The binder covers a mixed surface on a C-type lectin domain-containing protein from Boreoeutheria. Nonpolar strand residues lie beside a helix bearing aromatic and charged side chains, and nearby are a loop rich in polar groups and the greasy N-terminal helix.

Target sequence: IVLLSIVTALHSVSNKNIYYDCPRDWIGVGSKCFYFSEKVENWTSSQTFCMAQGVQLARFDSPEELEFLERYKGKHDHWIGLHRKSSEHHWMWTDGTEYNNLTSPRGEGECAYLSGRDVSSGRNYTHRRWICSKPNSFTASV

The starting design, a 64-residue minibinder with two helices: QSSLTLEDEELKEIKKEFLKQLKRFQKFYEDLKEEGGSEEEMKMFFKAFENFMKKYFKKMKELQ

Computed backbone of the complex, before any changes:
Amino acid sequence: IVLLSIVTALHSVSNKNIYYDCPRDWIGVGSKCFYFSEKVENWTSSQTFCMAQGVQLARFDSPEELEFLERYKGKHDHWIGLHRKSSEHHWMWTDGTEYNNLTSPRGEGECAYLSGRDVSSGRNYTHRRWICSKPNSFTASV
Amino acid sequence: QSSLTLEDEELKEIKKEFLKQLKRFQKFYEDLKEEGGSEEEMKMFFKAFENFMKKYFKKMKELQ
């Protein structure tokens, strides 16, 4: 019943020409697509997996995006695309841009992951699920 | 005969993945209602769910 009501409401809104194009098994959220792994790997291998698909470990650009990822991922920890050389260095996204400190990852690790409803950090050799992200490529010209 | 079996297995996997992700969206929605999600969170949820449903219907239409 709840899902049917949601589908009915979305059907009337879908005539507004909103279109998202994400690969199969990826979830479209705003202007991005996200892939949630079910396997676990260390951070470096997780990034290698994302890069083999032509994308990166996930980034978020707003509190709303972060909250979506936290709710959708469920209870397991997931690596994301924030890393630093040591606890004394600033966080950087894997694309080389500096993190704006929307929320400060907890802990002393060099790699960030989503845990519970929080962002934490750990050593790059520990094993967690991971999230990849890419820009939504629905219309590169729009 | 065997080529039809392979396509049936692909369809089976698509439906399995759809149901799995649908359950995640359903739990997400229930949590938003119970915890009192913000207007922004609700808007993001509905847009993501719309995209999810459109993608599934498009794929099923292609398989017809």

All structures here, and every gain, loss or lack of change, are estimated by computation rather than measured. Each candidate makes one or more swaps in the template, meaning the best design so far, and is compared with it. Swapped residues always belong to the binder.

## Candidate 1

With glutamine in place of Lys55 and arginine in place of Lys59, predicted binding is improved. Both sit on the second helix. Lys55 hydrogen-bonds to the backbone of target Pro23 and Trp26, whereas Gln55 bonds to that of Cys22. Lys59 has no lasting partner, but Arg59 also reaches the Cys22 backbone and rests against target Arg24. This added hold on the loop may explain the gain, though neither swap is tested alone. Both carry forward.

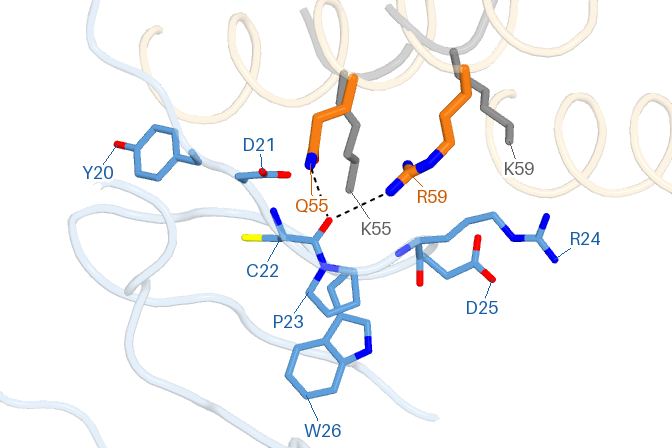
Glutamine in place of Lys55 and arginine in place of Lys59, with old side chains gray, new ones orange and target residues Tyr20 to Trp26 blue. In every panel, a dashed line is a polar contact in that particular model; the text goes by what most predictions agree on, which may be fewer bonds.

## Candidate 2

Tyrosine in place of Phe25 is expected to reduce affinity greatly. On the first helix, Phe25 lies against target Ile27 and Tyr72; with tyrosine, the binder cannot be placed reliably. The only addition is a hydroxyl, which this nonpolar site probably cannot accommodate. The template is kept.

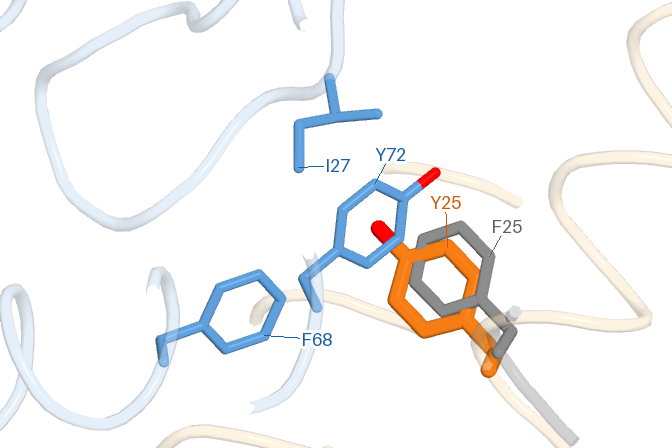
Tyrosine in place of Phe25, with target Ile27, Phe68 and Tyr72.

## Candidate 3

Combining lysine in place of Glu10 with tryptophan in place of Met44 reduces predicted binding. Position 10 loses its salt bridge to target Arg24. Trp44 keeps methionine's contacts with target Val29 and Glu64 and adds Gly30 and Glu65, but leaves Phe68. Either the charge reversal or the bulky ring could be responsible, and neither is retained.

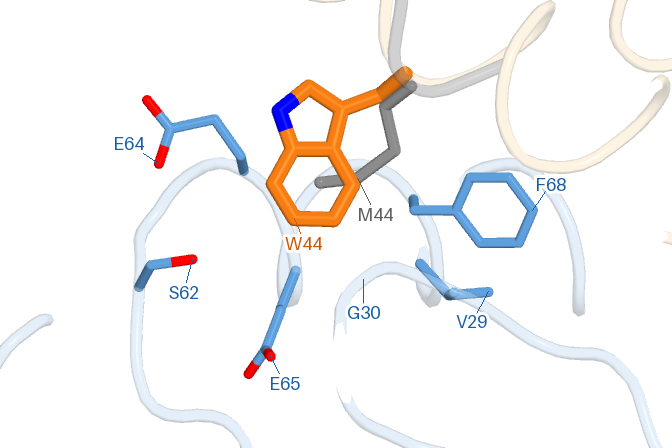
Tryptophan in place of Met44, with target Val29, Gly30, Glu64, Glu65 and Phe68.

## Candidate 4

Leucine in place of Ile14 is expected to enhance affinity. Both isomers lean on target Arg24, but the surrounding first-helix contacts shift. Binder Glu17 takes over from Glu10 in the salt bridge with that arginine, while target Asp25 gains a salt bridge from binder Lys20 and a hydrogen bond from binder Gln21. Leucine's different branching may let the helix settle better against the loop. This becomes the template.

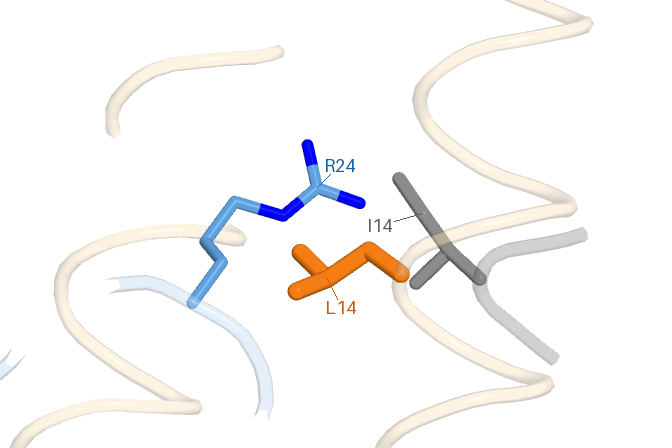
Leucine in place of Ile14, with target Arg24.

## Candidate 5

This candidate carries asparagine in place of Leu14, arginine in place of Glu17 and histidine in place of Phe25, and is far inferior by the score. No dependable complex emerges. The swaps make nonpolar contact residues polar and put a positive charge where Glu17 pairs with target Arg24. Any could contribute, and all are dropped.

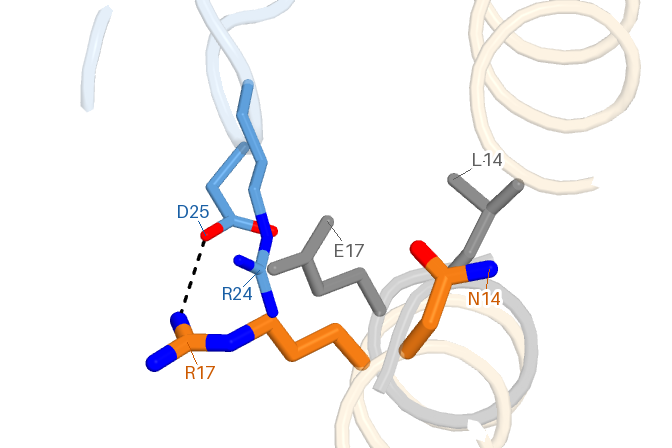
Arginine in place of Glu17 and asparagine in place of Leu14, with target Arg24 and Asp25.

## Candidate 6

With lysine in place of Glu10, serine in place of Leu14 and leucine in place of Phe25, predicted binding is sharply reduced. The binder's position becomes uncertain. Glu10 only grazes target Arg24 in this template, so the likelier causes are smaller side chains at position 14, against that arginine, and position 25, against target Ile27 and Tyr72. The template stands.

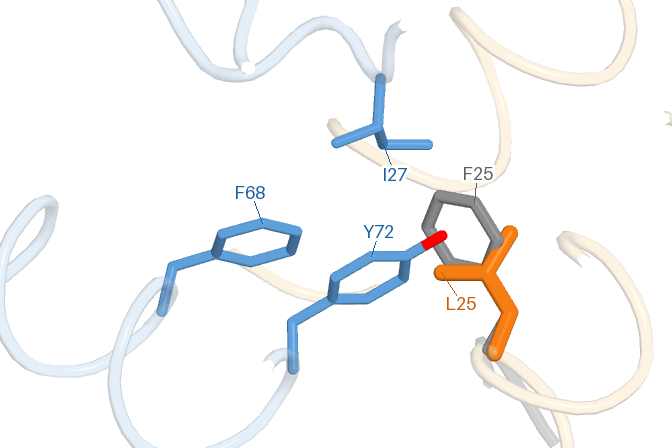
Leucine in place of Phe25, with target Ile27, Phe68 and Tyr72.

## Candidate 7

Methionine in place of Phe52 leaves predicted binding essentially unchanged. The second-helix ring only brushes target Ile27, and methionine finds no regular partner, suggesting a peripheral position. Binder Gln21 loses hydrogen bonds to target Asp25 and Tyr72 without evident net cost. The swap is not adopted.

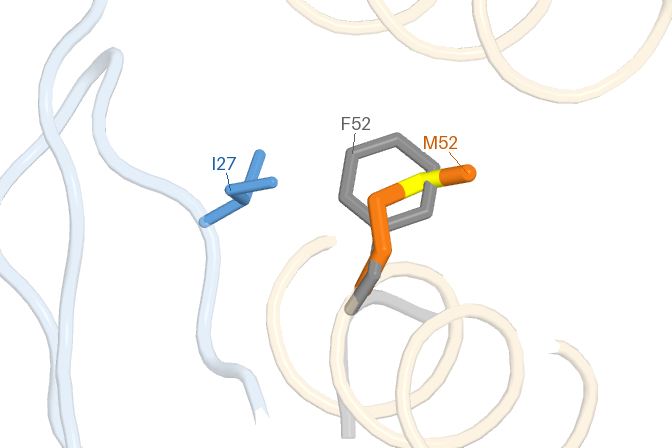
Methionine in place of Phe52, with target Ile27.

## Candidate 8

Glutamate in place of Tyr29, arginine in place of Phe46 and methionine in place of Glu50 together are about level with the template by the score. Position 29 trades contact with target Ile6 for a hydrogen bond to Ser5. Phe46 and Glu50 scarcely reach target Leu10; afterwards Arg46 has no stable contact and Met50 meets target Ser12. These contacts near the target's N-terminus seem to matter little, and none of the swaps is kept.

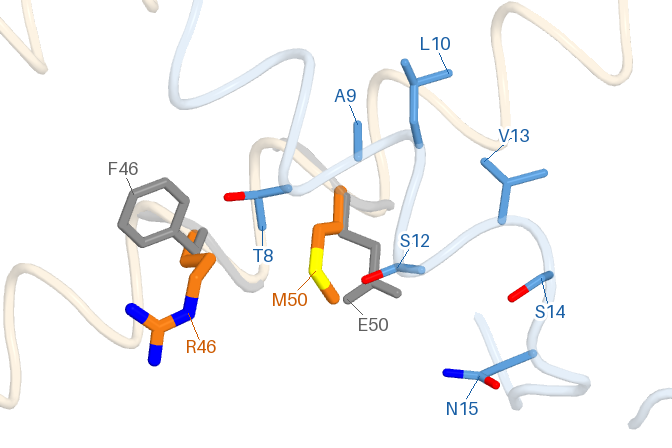
Methionine in place of Glu50 and arginine in place of Phe46, with target residues including Leu10 and Ser12.

## Candidate 9

Isoleucine in place of Phe25 greatly reduces predicted binding. No trustworthy arrangement of the chains results. Isoleucine is nonpolar but shorter and branched near the backbone, so the site formed by target Ile27 and Tyr72 appears to need phenylalanine's flat shape as well as its hydrophobicity. Phe25 stays.

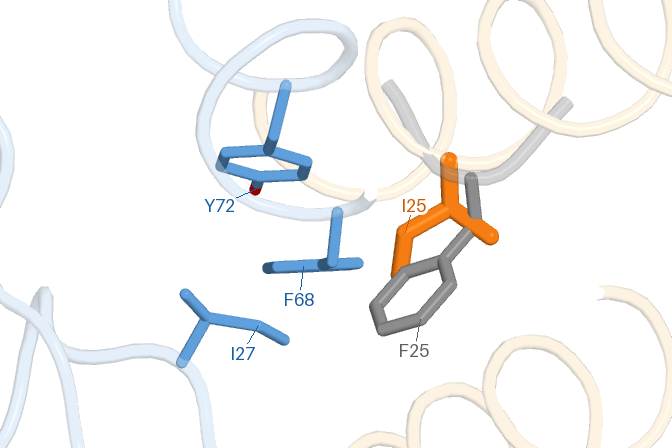
Isoleucine in place of Phe25, with target Ile27, Phe68 and Tyr72.

## Candidate 10

With glycine in place of Tyr29, expected affinity is about the same. The contact with target Ile6 disappears, as does that between binder Met53 and target Leu10. Removing a whole ring so cheaply again suggests that the target's N-terminal helix contributes little. The template keeps its tyrosine.

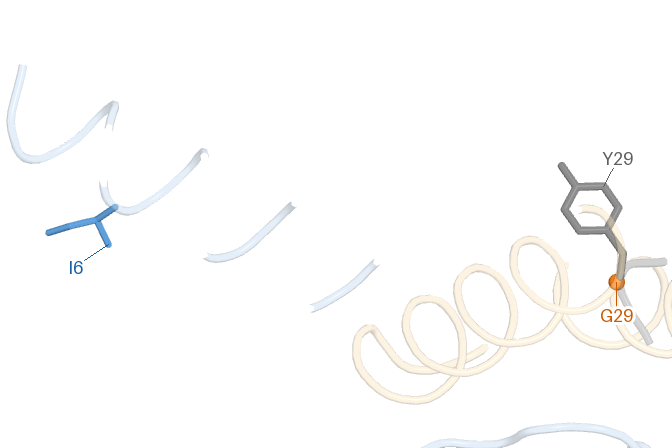
Glycine in place of Tyr29, with target Ile6.

## Candidate 11

Asparagine in place of Phe25, aspartate in place of Glu41 and alanine in place of Arg59 are together expected to reduce affinity severely. The modelled complex is too uncertain to read. In the template, Glu41 pairs with target Arg71, and Arg59 forms a salt bridge with target Asp21 alongside its other loop contacts. Losing Phe25 could suffice, so the cost of the other swaps is unknown. All are discarded.

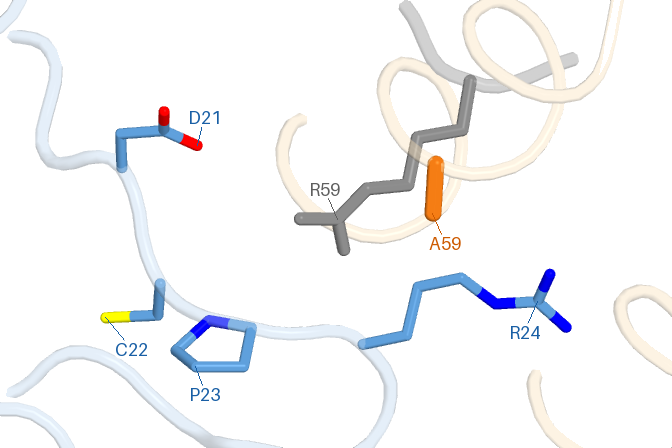
Alanine in place of Arg59, laid onto the earlier design's pose, with target Asp21, Cys22, Pro23 and Arg24.

## Candidate 12

The candidate with glutamine in place of Glu50 and asparagine in place of Gln55 is inferior by the score. Gln50 gains contact with target Leu10 and a hydrogen bond to Asn17. The shorter Asn55 bonds to target Tyr19 and the Tyr20 backbone, but no longer to the Cys22 backbone. Meanwhile, binder Glu17, Lys20 and Gln21 lose polar links to target Arg24 and Asp25. The new bonds may come at the expense of the first helix's seating. Neither swap carries forward.

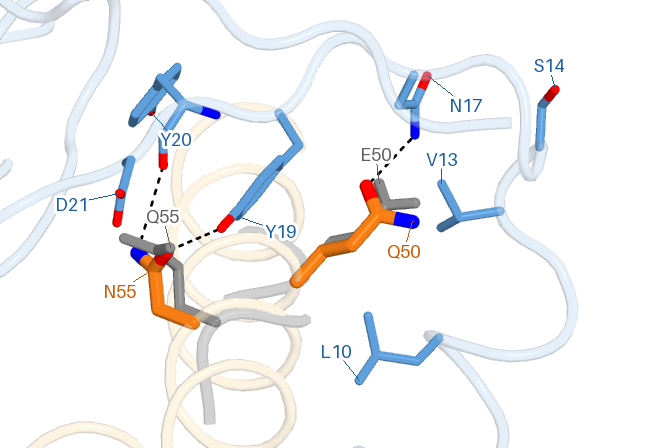
Asparagine in place of Gln55 and glutamine in place of Glu50, with target residues including Leu10, Asn17, Tyr19 and Tyr20.

## Candidate 13

With tyrosine in place of Leu22 and asparagine in place of Phe25, predicted binding is much reduced. Leu22 touches target Leu3 in the template, but the candidate has no credible bound position for comparison. Losing the ring at position 25 is the likelier cause, although Tyr22 is not tested separately. The template remains.

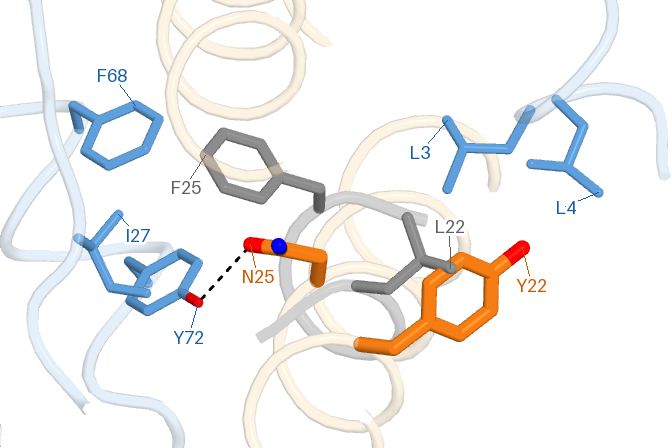
Asparagine in place of Phe25 and tyrosine in place of Leu22, with target Leu3, Leu4, Ile27, Phe68 and Tyr72.

## Candidate 14

Isoleucine in place of Gln21 plus aspartate in place of Arg59 is far inferior by the score. Ile21 still touches target Ile27, but its side chain cannot make glutamine's hydrogen bonds to target Asp25 and Tyr72. Asp59 gains a salt bridge to target Arg24 while giving up Asp21 and the Cys22 backbone. Binder Glu10 regains its salt bridge, but Glu17 and Lys20 lose theirs. The new charge pairs apparently cannot replace the lost network, and both swaps are set aside.

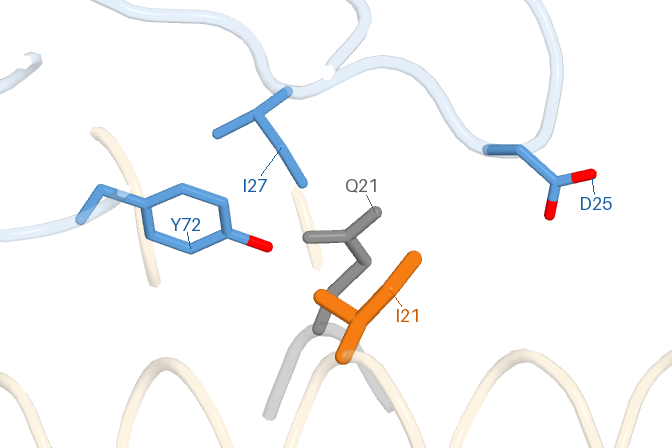
Isoleucine in place of Gln21, with target Asp25, Ile27 and Tyr72.

## Candidate 15

Tyrosine in place of Phe28 is expected to reduce affinity by a large margin. Either ring lies against target Phe68, Arg71 and Tyr72, so the local contacts do not explain the drop. Further along the helix, binder Leu14, Glu17 and Lys20 lose interactions with target Arg24 and Asp25, perhaps because accommodating the hydroxyl shifts the helix. Phe28 is retained.

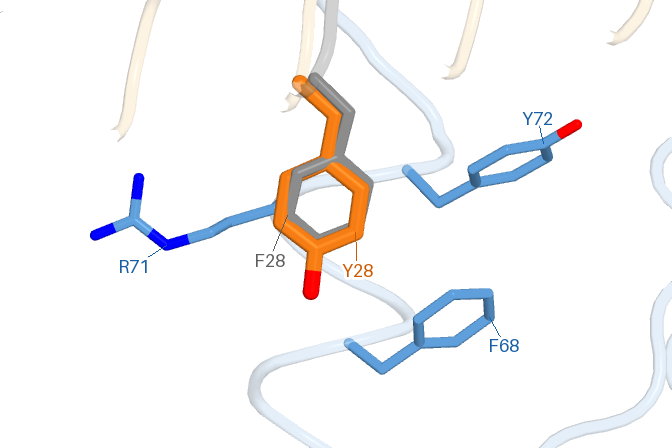
Tyrosine in place of Phe28, with target Phe68, Arg71 and Tyr72.

## Candidate 16

With histidine in place of Gln21, glutamate in place of Met42 and leucine in place of Met44, the candidate is superior by the score. His21 preserves the hydrogen bonds to target Asp25 and Tyr72 and the contact with Ile27. Leu44, like methionine, meets target Val29, Glu64 and Phe68, while position 42 has no consistent target partner before or after. Elsewhere, binder Glu10 pairs with target Arg24 again and the binder's Gly36 backbone bonds to target Arg71, though binder Met53 and Lys58 lose contacts. Less flexible side chains at positions 21 and 44 may help, but no single swap can be credited. All three enter the template.

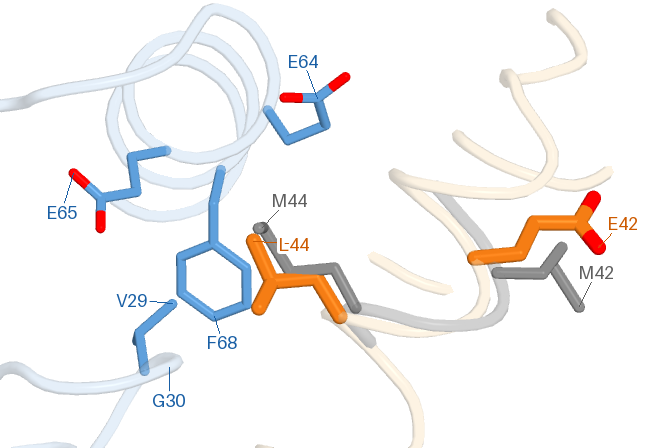
Leucine in place of Met44 and glutamate in place of Met42, with target Val29, Gly30, Glu64, Glu65 and Phe68.

## Candidate 17

Histidine in place of Arg24, leucine in place of Phe28 and aspartate in place of Glu40 leave predicted binding roughly unchanged. Binder His24 avoids the like-charge approach to target Arg129 and bonds to the Tyr72 backbone. Leu28 keeps the ring's partners, and Asp40 remains near the similarly negative target Glu64. The recently gained Glu10 and Gly36 links of the binder disappear, so gains and losses may cancel. The template is unaltered.

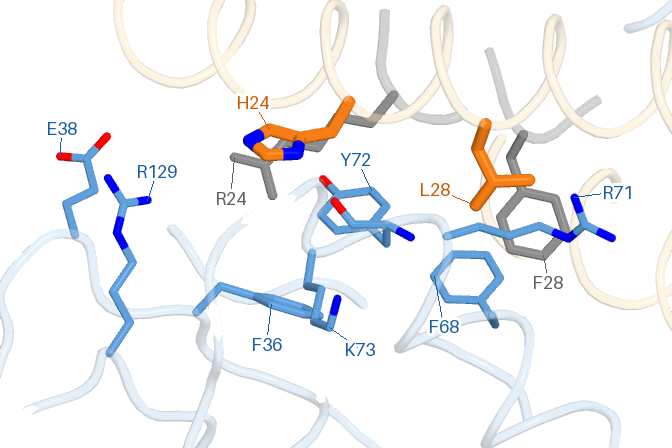
Leucine in place of Phe28 and histidine in place of binder Arg24, with target residues including Phe68, Arg71, Tyr72 and Arg129.

## Candidate 18

Isoleucine in place of Gln26 and phenylalanine in place of Lys54 have no clear effect on expected affinity. Position 26 moves from target Leu3 to Val2, and position 54 stays against target Tyr19. Other new contacts fall on the target's N-terminal helix, where extra packing again seems to bring little. Neither swap is taken up.

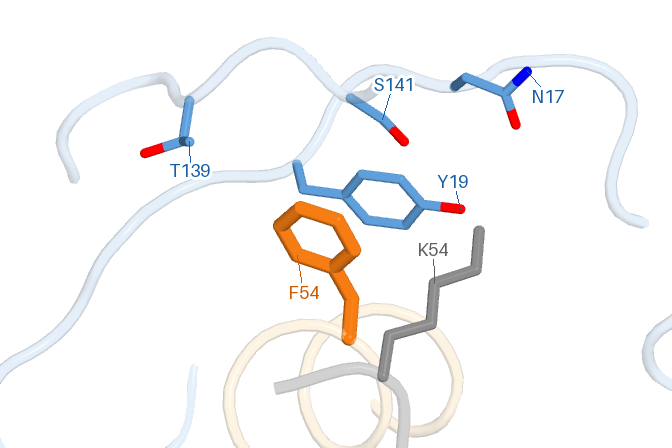
Phenylalanine in place of Lys54, with target Asn17, Tyr19, Thr139 and Ser141.

## Candidate 19

With tyrosine in place of His21 and valine in place of Phe28, predicted binding is reduced. Tyr21 still bonds to target Asp25, but loses the bonds to its backbone and to Tyr72, along with the Ile27 contact. Val28 touches the same target residues as phenylalanine, presumably over less area. Either change may be at fault, and neither is kept.

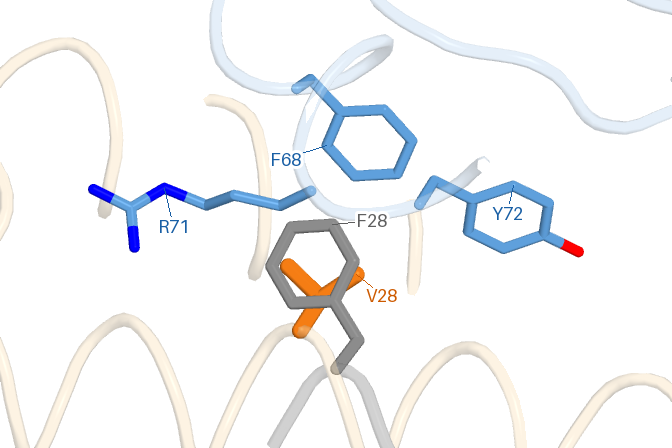
Valine in place of Phe28, with target Phe68, Arg71 and Tyr72.

## The resulting design

Candidate 16 is the best overall, with predicted binding greatly improved over the start and a confidently modelled interface. It carries Leu14, His21, Glu42, Leu44, Gln55 and Arg59.

Final sequence: QSSLTLEDEELKELKKEFLKHLKRFQKFYEDLKEEGGSEEEEKLFFKAFENFMKQYFKRMKELQ

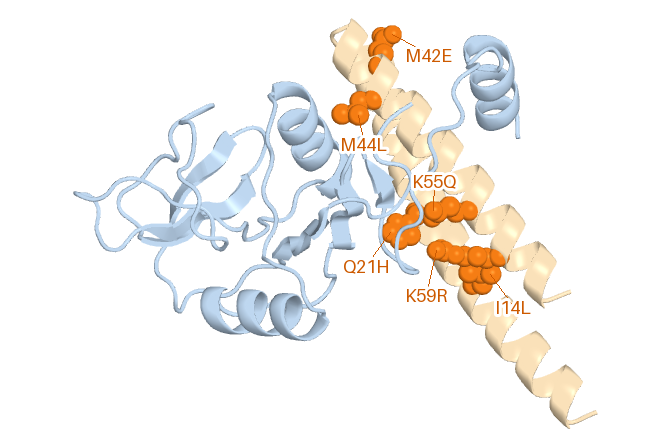
The whole final complex, with the target pale blue, the binder pale orange and side chains that differ from the start as orange spheres.

## What the predictions favor

The predictions favor a nonpolar center over target Ile27, Phe68 and Tyr72. Binder position 25 calls for phenylalanine: tyrosine and isoleucine each fare far worse alone, as does every combination replacing it. Position 28 suits phenylalanine and tolerates leucine in one combination, whereas tyrosine is strongly disfavored and valine is suspect. Position 44 suits leucine or methionine, with tryptophan appearing only in an inferior pair.

Beside this center, the predictions favor a close hold on the target loop from Tyr20 to Asp25. Leucine at binder position 14 is the only gain traced to a single swap, and it comes with salt bridges from binder Glu17 and Lys20. Combined swaps point to histidine or glutamine at position 21, bridging target Asp25 and Tyr72, and to long hydrogen-bonding side chains, Gln55 and Arg59, reaching the loop's backbone.

Changes at binder positions 26, 29, 46, 52 and 54 make little predicted difference in the candidates tried. The things to avoid are a hydroxyl on either central phenylalanine, loss of the ring at position 25, and new contacts that cost the first helix its links to target Arg24 and Asp25.